The target was the bacterial citrate lyase acyl carrier protein: MEIVKDAVAGTLESSDALVRIGPSPEPGLHLTLESVVQAQFGEAIEHLARVTLAQLGITQAQIAIDDKGALECVLRARVQAAALRAAGKEPSEWSLPG

The starting nanobody, numbered sequentially along the chain, was: EVQLVESGGGLVQPGGSLRLSCAASGFLLEFYFMSWVRQAPGKGLEWIGRISSSGNLAYNPSLKSLVTISRDNSKNTLYLQMNSLRAEDTATYYCAREEKGGPGDEDIWGQGTTVTVSS

Predicted complex (target, then binder):
Amino acid sequence: MEIVKDAVAGTLESSDALVRIGPSPEPGLHLTLESVVQAQFGEAIEHLARVTLAQLGITQAQIAIDDKGALECVLRARVQAAALRAAGKEPSEWSLPG
Amino acid sequence: EVQLVESGGGLVQPGGSLRLSCAASGFLLEFYFMSWVRQAPGKGLEWIGRISSSGNLAYNPSLKSLVTISRDNSKNTLYLQMNSLRAEDTATYYCAREEKGGPGDEDIWGQGTTVTVSS
Repeated sequence: MEIVKDAVAGTLESSDALVRIGPSPEPGLHLTLESVVQAQFGEAIEHLARVTLAQLGITQAQIAIDDKGALECVLRARVQAAALRAAGKEPSEWSLPG
Repeated sequence: EVQLVESGGGLVQPGGSLRLSCAASGFLLEFYFMSWVRQAPGKGLEWIGRISSSGNLAYNPSLKSLVTISRDNSKNTLYLQMNSLRAEDTATYYCAREEKGGPGDEDIWGQGTTVTVSS
């Protein structure tokens, strides 16, 4: 699945995460993360985001995540939603088992 | 094709102010941590500060009162505002993209813009 436009999902509210995705002119997944729990969970959050993108078949994108302490299920949902929007998918085309 | 180009340098009198610009092409600044670094003649690199992808700022404590970093995502441009300039602020000023967000993590550098503070 190809990222074709900029898109966002989520908010900067407590217990949420703002995920922004856009096309990358450079190969690979270029991910930056800022988290209120960075020291404790930054690696796990980045891993979850990368696994989520890989499961959607996304291999090239620019991604920025601003995490305000989102639960794992919330973070995954925000990454999925941002990615599907950025791929030009309508909500009716989404298969998001959770 | 990824490029950073600094501008706005020049000669300024002590006590003066100057705003440097850094135009990015080939990537969007808003996805990355971006920093300013300077090098005085004959000296090593001195990290000035950064703006994170979320817009959070961090500064070198010794420079914090003198500088302000900002960006304009619609112009894909990073800025460094400097105030109350002194002769010791004479340097080449670089913008850089940081991989992990910290001093020494820079992966893309501009060519630099020179600021000379002199009477």

All structures and outcomes here were computed rather than measured, with each effect reflecting how a structure prediction model rated the interface.

The first variant carried L28S in CDR1, where the leucine had only grazed target D6 and Q62. It was predicted to bind better than the starting design and became the baseline. S28 formed a backbone hydrogen bond with target Q62, suggesting that a smaller, polar residue let the loop settle against this polar patch.

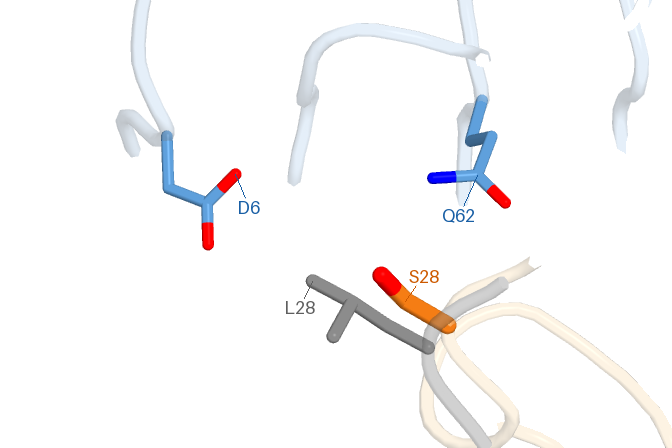
L28S is shown beside target D6 and Q62, with the old side chain in gray, the new one in orange and target residues in blue. Here and below, any dashes link polar atoms that lie close in one sampled model; some don't hold up in repeat predictions, and the text doesn't count them.

The second variant combined S52G, S53A and S54G in CDR2 with P103Y in CDR3. S52 and S54 had hydrogen-bonded to target E34, and S53 to target T32 and R20, while P103 had no stable contact. The modelled interface deteriorated sharply, and the nanobody could not be placed reliably. Removing both hydroxyls around target E34 was a plausible cause, although a more flexible loop or the new tyrosine could have contributed.

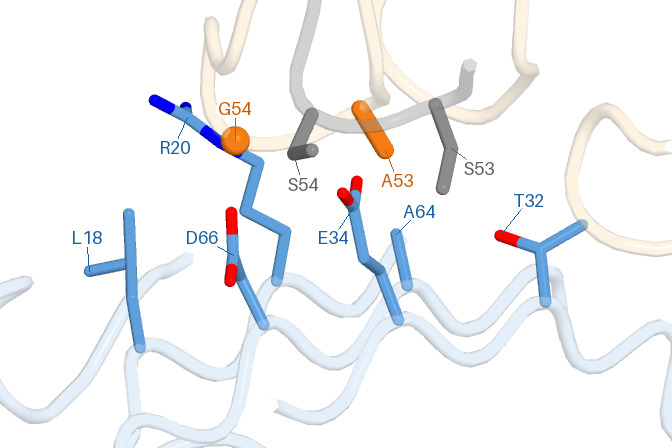
S53A and S54G are shown with target R20, T32, E34 and D66.

S28T added a methyl group to the serine that made the backbone hydrogen bond with target Q62. Predicted binding was essentially unchanged, and the baseline kept serine. Threonine preserved that bond and added another to Q62, while binder E99 gained one to target H30. Either small hydroxyl residue seemed to suit the position.

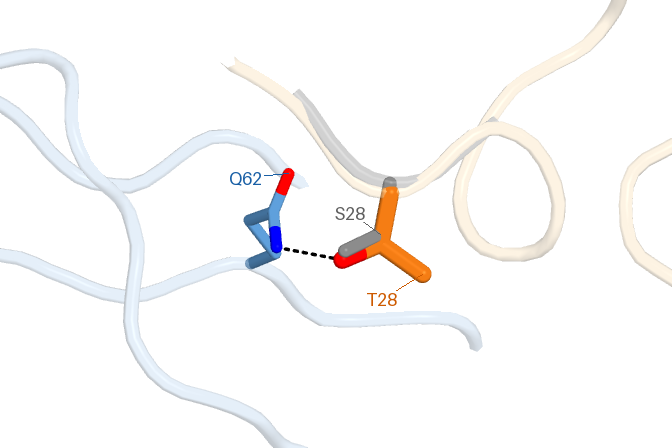
S28T is shown next to target Q62.

F31W and S53A were tried together. F31 had rested against target R20, I21, G22, Q62 and I63, with a backbone hydrogen bond to T32, and S53 had bonded to target R20 and T32. The pair outperformed the baseline in silico and was carried forward. W31 kept the phenylalanine's contacts and also reached target D6, whereas A53 gave up the serine's bonds, and binder S28 and Y32 lost contacts with target Q62. The larger ring may have covered the strands more fully, or alanine may have fitted better beside them; this variant could not separate the two.

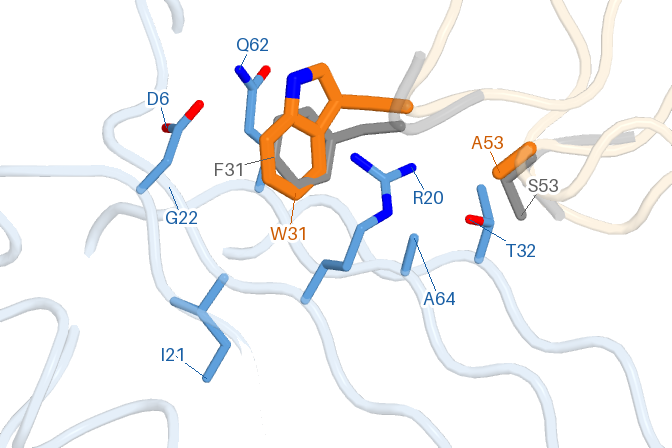
F31W and S53A are shown among target D6, R20, I21, G22, T32 and Q62.

The next variant contained F27K, W31D, Y32L and E99Q. F27 had lightly brushed target P25 and E26, W31 had covered the patch around target R20 and I63, and Y32 and E99 had both engaged target H30. It came out far behind in the prediction, with no dependable binding orientation. Exchanging a broad aromatic surface for a small charged group at position 31 was the likeliest problem, though the grip on target H30 may also have suffered.

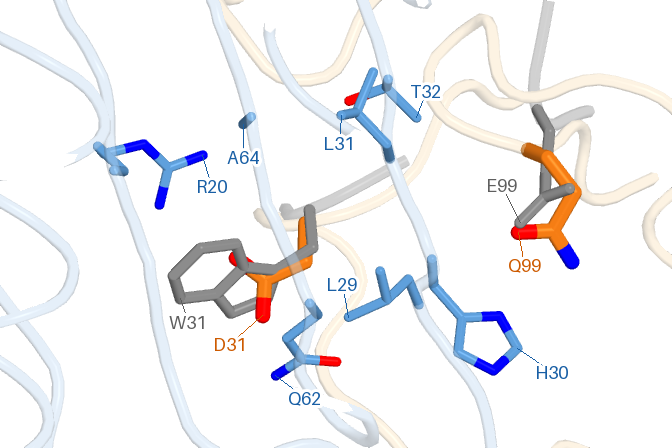
W31D and E99Q are overlaid on the baseline pose near target R20, H30, T32 and Q62.

G26L, F33Y, S52R and R97T spanned all three CDRs. G26 had sat at the margin by target P25, F33 had lain along target T32, L33 and E34, S52 had bonded to E34, and R97 had formed a salt bridge with target E26. Together they were predicted to weaken binding greatly, and no clear complex emerged. Threonine could not replace the salt bridge, and arginine may have been too bulky for position 52 despite its complementary charge.

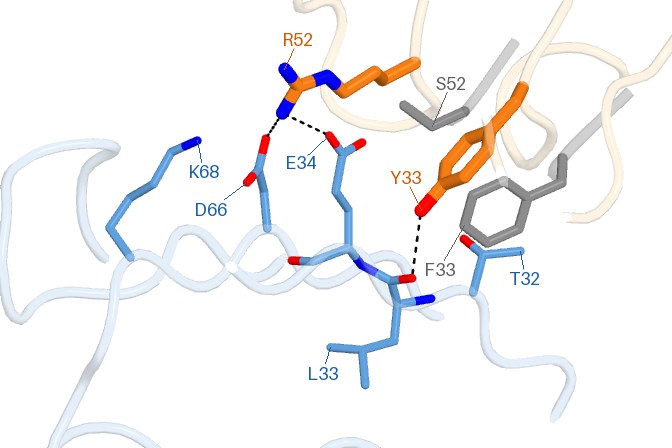
F33Y and S52R are shown with target T32, L33, E34, D66 and K68.

Another variant brought together F27Y, W31Y, F33D and N56V. F27 had been peripheral, W31 and F33 had packed against the target's strands, and N56 had hydrogen-bonded to target E34. It underperformed badly in silico, leaving its placement uncertain. F33D probably set one carboxylate near another at target E34, and valine had no side-chain donor for that residue. The two aromatic exchanges could not be judged in this company.

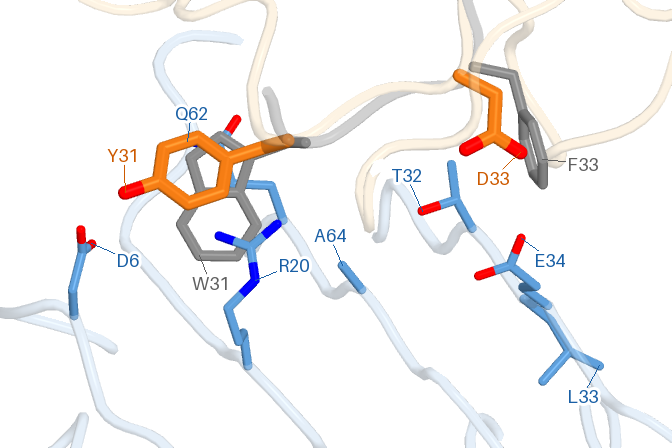
W31Y and F33D are overlaid on the baseline pose beside target R20, T32, L33, E34 and Q62.

Y32S and E99S shortened two partners of target H30: the tyrosine had packed against it and the glutamate had hydrogen-bonded to it. The variant was predicted to bind much worse and had no trustworthy pose. Because position 31 and CDR2 were untouched, this pointed to the contacts around target H30 as important in their own right, without showing which mattered more.

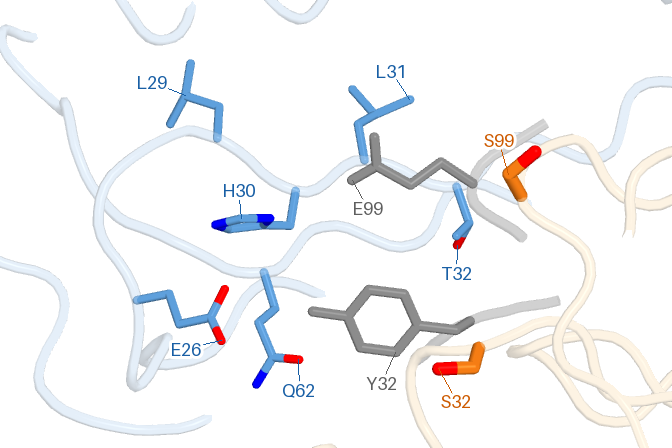
Y32S and E99S are shown around target H30, with E26, T32 and Q62 nearby.

W31F restored the smaller ring on the patch around target R20 and I63, and E98S altered a CDR3 residue with no persistent contact. The prediction came out about level, so the baseline stood. F31 no longer packed against target D6 or G22, but binder S28 and Y32 regained their contacts with target Q62, and S98 just reached target T32. The two rings appeared roughly interchangeable, hinting that S53A had contributed to the earlier gain, although E98S clouded the comparison.

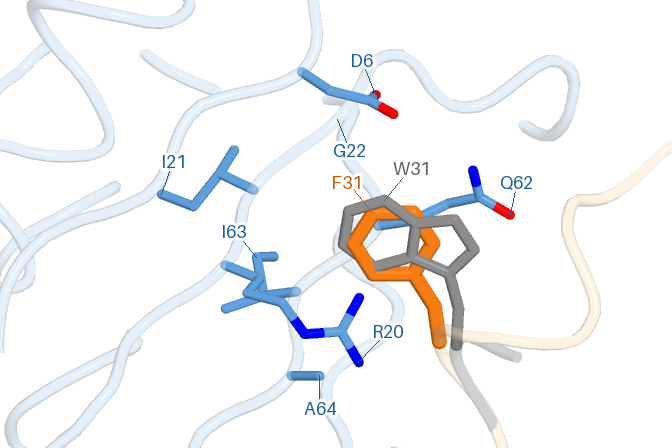
W31F is shown against target D6, R20, I21, G22, Q62 and I63.

E98L alone put a hydrophobic side chain in place of that same unengaged glutamate. The modelled interface neither improved nor deteriorated appreciably, and the mutation was not retained. L98 only skimmed target T32, while neighbouring binder E99 gained packing against target H30 and a salt bridge with R50. Position 98 seemed tolerant, probably because it had so little contact with the target.

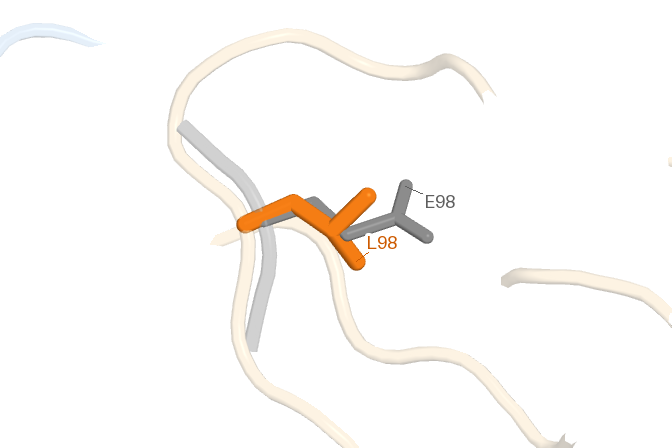
E98L is shown with no target residue close enough to be drawn.

W31P was paired with S54F, replacing the ring over the target's strands and a serine that had hydrogen-bonded to target E34 and D66. Predicted binding weakened severely, and the model found no convincing arrangement. Proline removed the aromatic surface and may have distorted the backbone that bonded to target T32. Phenylalanine, meanwhile, would have offered only nonpolar bulk to an acidic patch.

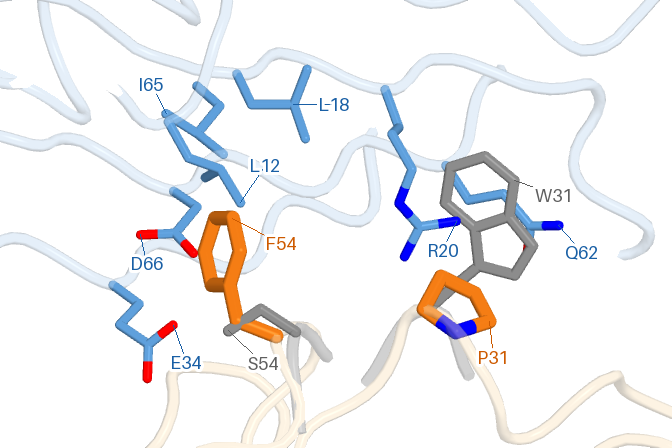
W31P and S54F are overlaid on the baseline pose with target L18, R20, E34, Q62 and D66.

S52H and S54V changed only the two CDR2 serines that had bonded to target E34. This variant fell far behind the baseline in the prediction and could not be positioned with confidence. With CDR1 intact, it gave the most direct evidence that the serine pair mattered. Histidine was probably too large for the close approach to target E34, and valine lacked a hydroxyl to satisfy its carboxylate.

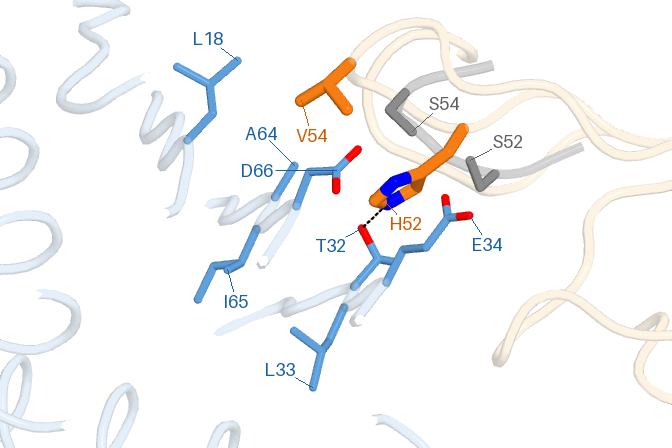
S52H and S54V are shown near target T32, L33, E34 and D66.

G26I, F27Y, S52N and N56K came next. G26 and F27 had made glancing contacts around target P25, while S52 and N56 had both bonded to target E34. The modelled interface deteriorated markedly. N52 still bonded to E34, but K56 lost that bond and sat near the positively charged target K68. Binder V2 also lost its packing on target E26, and binder E30 came close to the acidic target D6. Charge repulsion and a disturbed CDR1 edge could both have contributed.

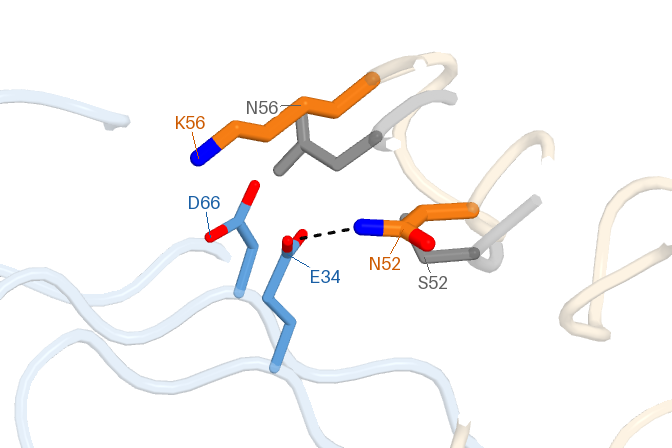
S52N and N56K are shown facing target E34 and D66.

W31I and Y32R replaced adjacent CDR1 aromatics, which had covered the patch around target R20 and the side of target H30, respectively. The pair was predicted to bind far worse, with no well-defined complex. A branched isoleucine may have been a poor substitute for a flat ring, and a flexible, charged arginine was unlikely to reproduce the tyrosine's packing.

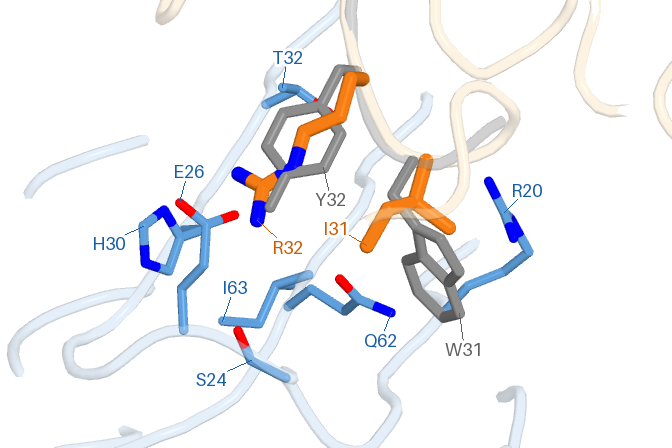
W31I and Y32R are overlaid on the baseline pose among target R20, E26, H30, Q62 and I63.

W31F and E98S were then combined with N56R and D105T. W31 had occupied the patch around target R20 and I63, N56 had hydrogen-bonded to target E34, and neither E98 nor D105 had a lasting contact. The variant came out ahead in the prediction, and all four mutations entered the baseline. R56 formed salt bridges with target E34 and D66 despite lying near K68. Binder S28 and Y32 re-engaged target Q62, and A53 gained a backbone hydrogen bond to target R20.

Since W31F with E98S had been neutral, the gain most likely came from N56R or D105T, and T105 still made no stable contact. Arginine's broad guanidinium group may have spanned the acidic pair in a way that lysine, in its different background, had not.

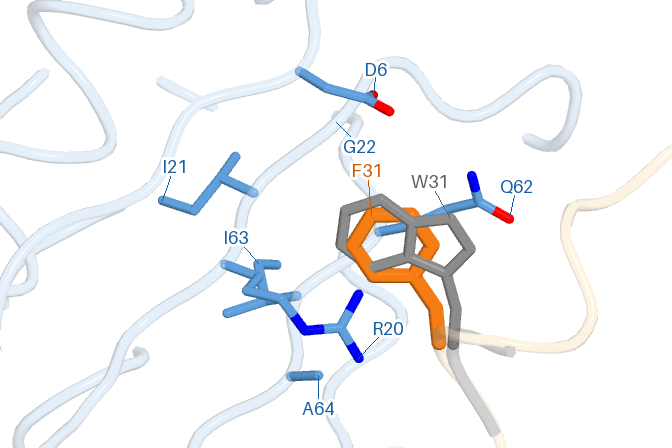
W31F is shown with target D6, R20, I21, Q62, I63 and A64.

F31E and R97M removed the ring lying on target R20, I21, Q62 and I63 and the arginine paired with target E26. They heavily underperformed the new baseline in silico, and no reliable pose remained. Glutamate might have been expected to attract target R20, but any such benefit apparently fell short of replacing the aromatic packing and the salt bridge.

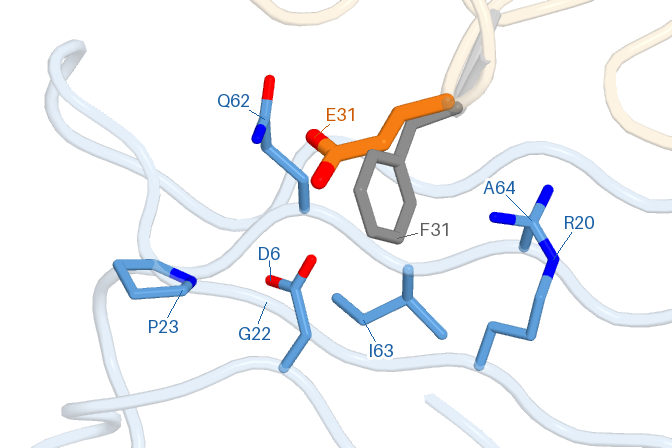
F31E is overlaid on the baseline pose beside target D6, R20, G22, Q62 and I63.

A further variant carried F27Q, E30D, Y32N and R56H. F27 had been marginal, E30 had made a backbone hydrogen bond to target R20, Y32 had packed against target H30 and Q62, and R56 had bridged target E34 and D66. The set was predicted to weaken binding substantially. D30 gained a salt bridge with target R20, but N32 scarcely reached the target, and H56 contacted target E34 without either salt bridge. The losses at positions 32 and 56 probably outweighed the new ion pair.

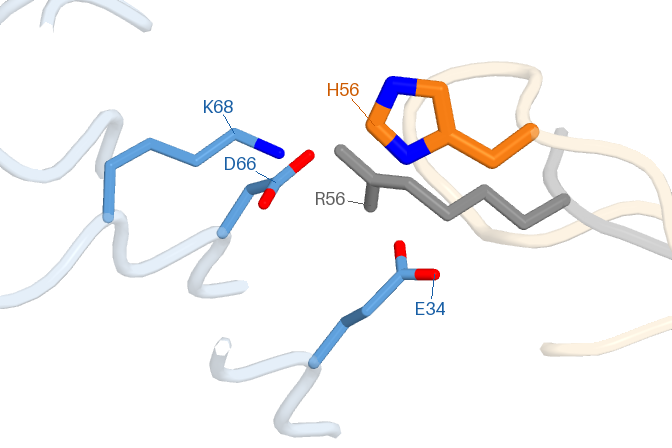
R56H is shown beside target E34, D66 and K68.

F33W, M34D, S52G and K100F were introduced together. F33 had rested on target T32 and E34, M34 had no regular contact, S52 had bonded to target E34, and K100 had formed a salt bridge with E46 on a target helix. The modelled interface became much poorer. W33 kept the packing, but G52 lost the hydrogen bond and F100 lost touch with the target. Beyond those losses, M34D may have unsettled the nanobody itself, since this position usually points into the hydrophobic core.

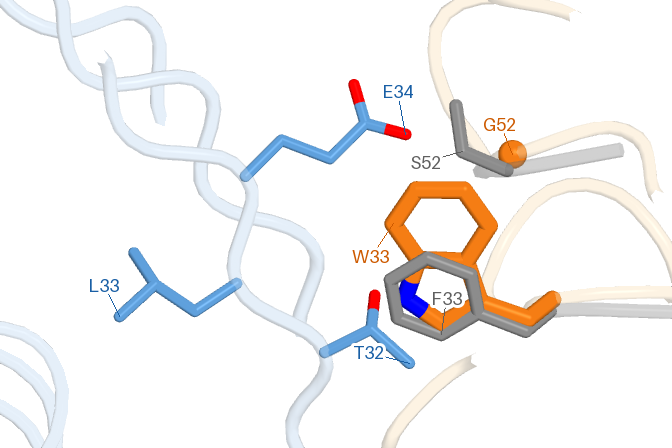
F33W and S52G are shown along target T32, L33 and E34.

G26F, F31V, S52N and S54Y altered both CDR1 and CDR2. G26 had only approached target P25, F31 had packed around target R20 and I63, and both serines had bonded to target E34. The variant trailed far behind in the prediction, without a credible binding mode. Valine probably covered too little of the strand surface, while tyrosine may have crowded the acidic patch, but no single mutation could be blamed.

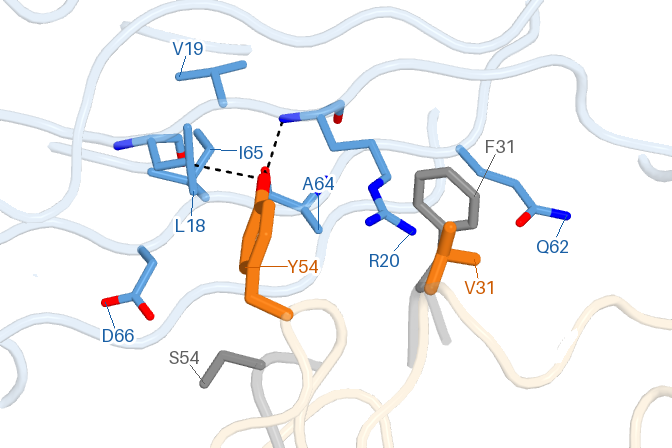
F31V and S54Y are shown near target L18, R20, Q62, A64 and D66.

The best design overall carried L28S, S53A, N56R, E98S and D105T, with position 31 back at phenylalanine. It had a confidently modelled interface and was predicted to bind far better than the starting nanobody. Its sequence was: EVQLVESGGGLVQPGGSLRLSCAASGFSLEFYFMSWVRQAPGKGLEWIGRISASGRLAYNPSLKSLVTISRDNSKNTLYLQMNSLRAEDTATYYCARSEKGGPGTEDIWGQGTTVTVSS

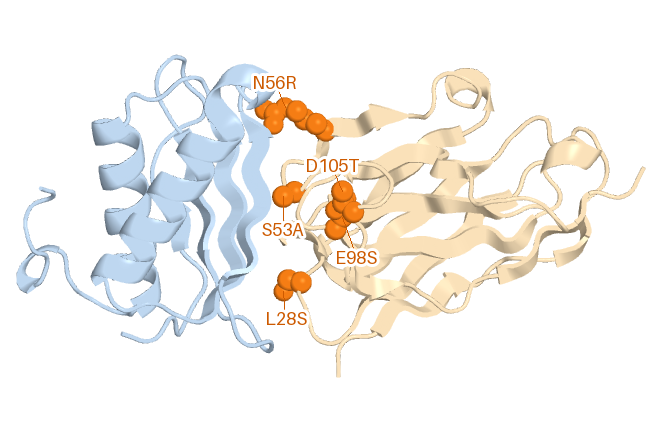
The whole complex is shown with the target in pale blue, the binder in pale orange and the side chains that differ from the start as orange spheres.

Taken together, the predictions favored a binder that laid CDR1 aromatics across the target's strands. Binder position 31 suited phenylalanine or tryptophan against target R20, I21, Q62 and I63, with a backbone hydrogen bond to T32. Beside it, binder Y32 and E99 held target H30, and binder F33 covered target T32 and E34. Serine or threonine fitted position 28, next to target Q62.

In CDR2, the predictions favored small hydroxyl residues at 52 and 54 for target E34, accepted alanine at 53, and pointed to arginine at 56 for bridging target E34 and D66. Salt bridges from binder R97 to target E26 and from binder K100 to target E46 looked worth preserving, although neither was tested alone. Position 98, and probably 105, left room for variation.

The changes to avoid, all inferred from variants with several mutations, were non-aromatic residues at 31 to 33, bulk or loss of the hydroxyl at 52 and 54, an acid facing target E34, and a positive charge near target K68 with no acidic partner.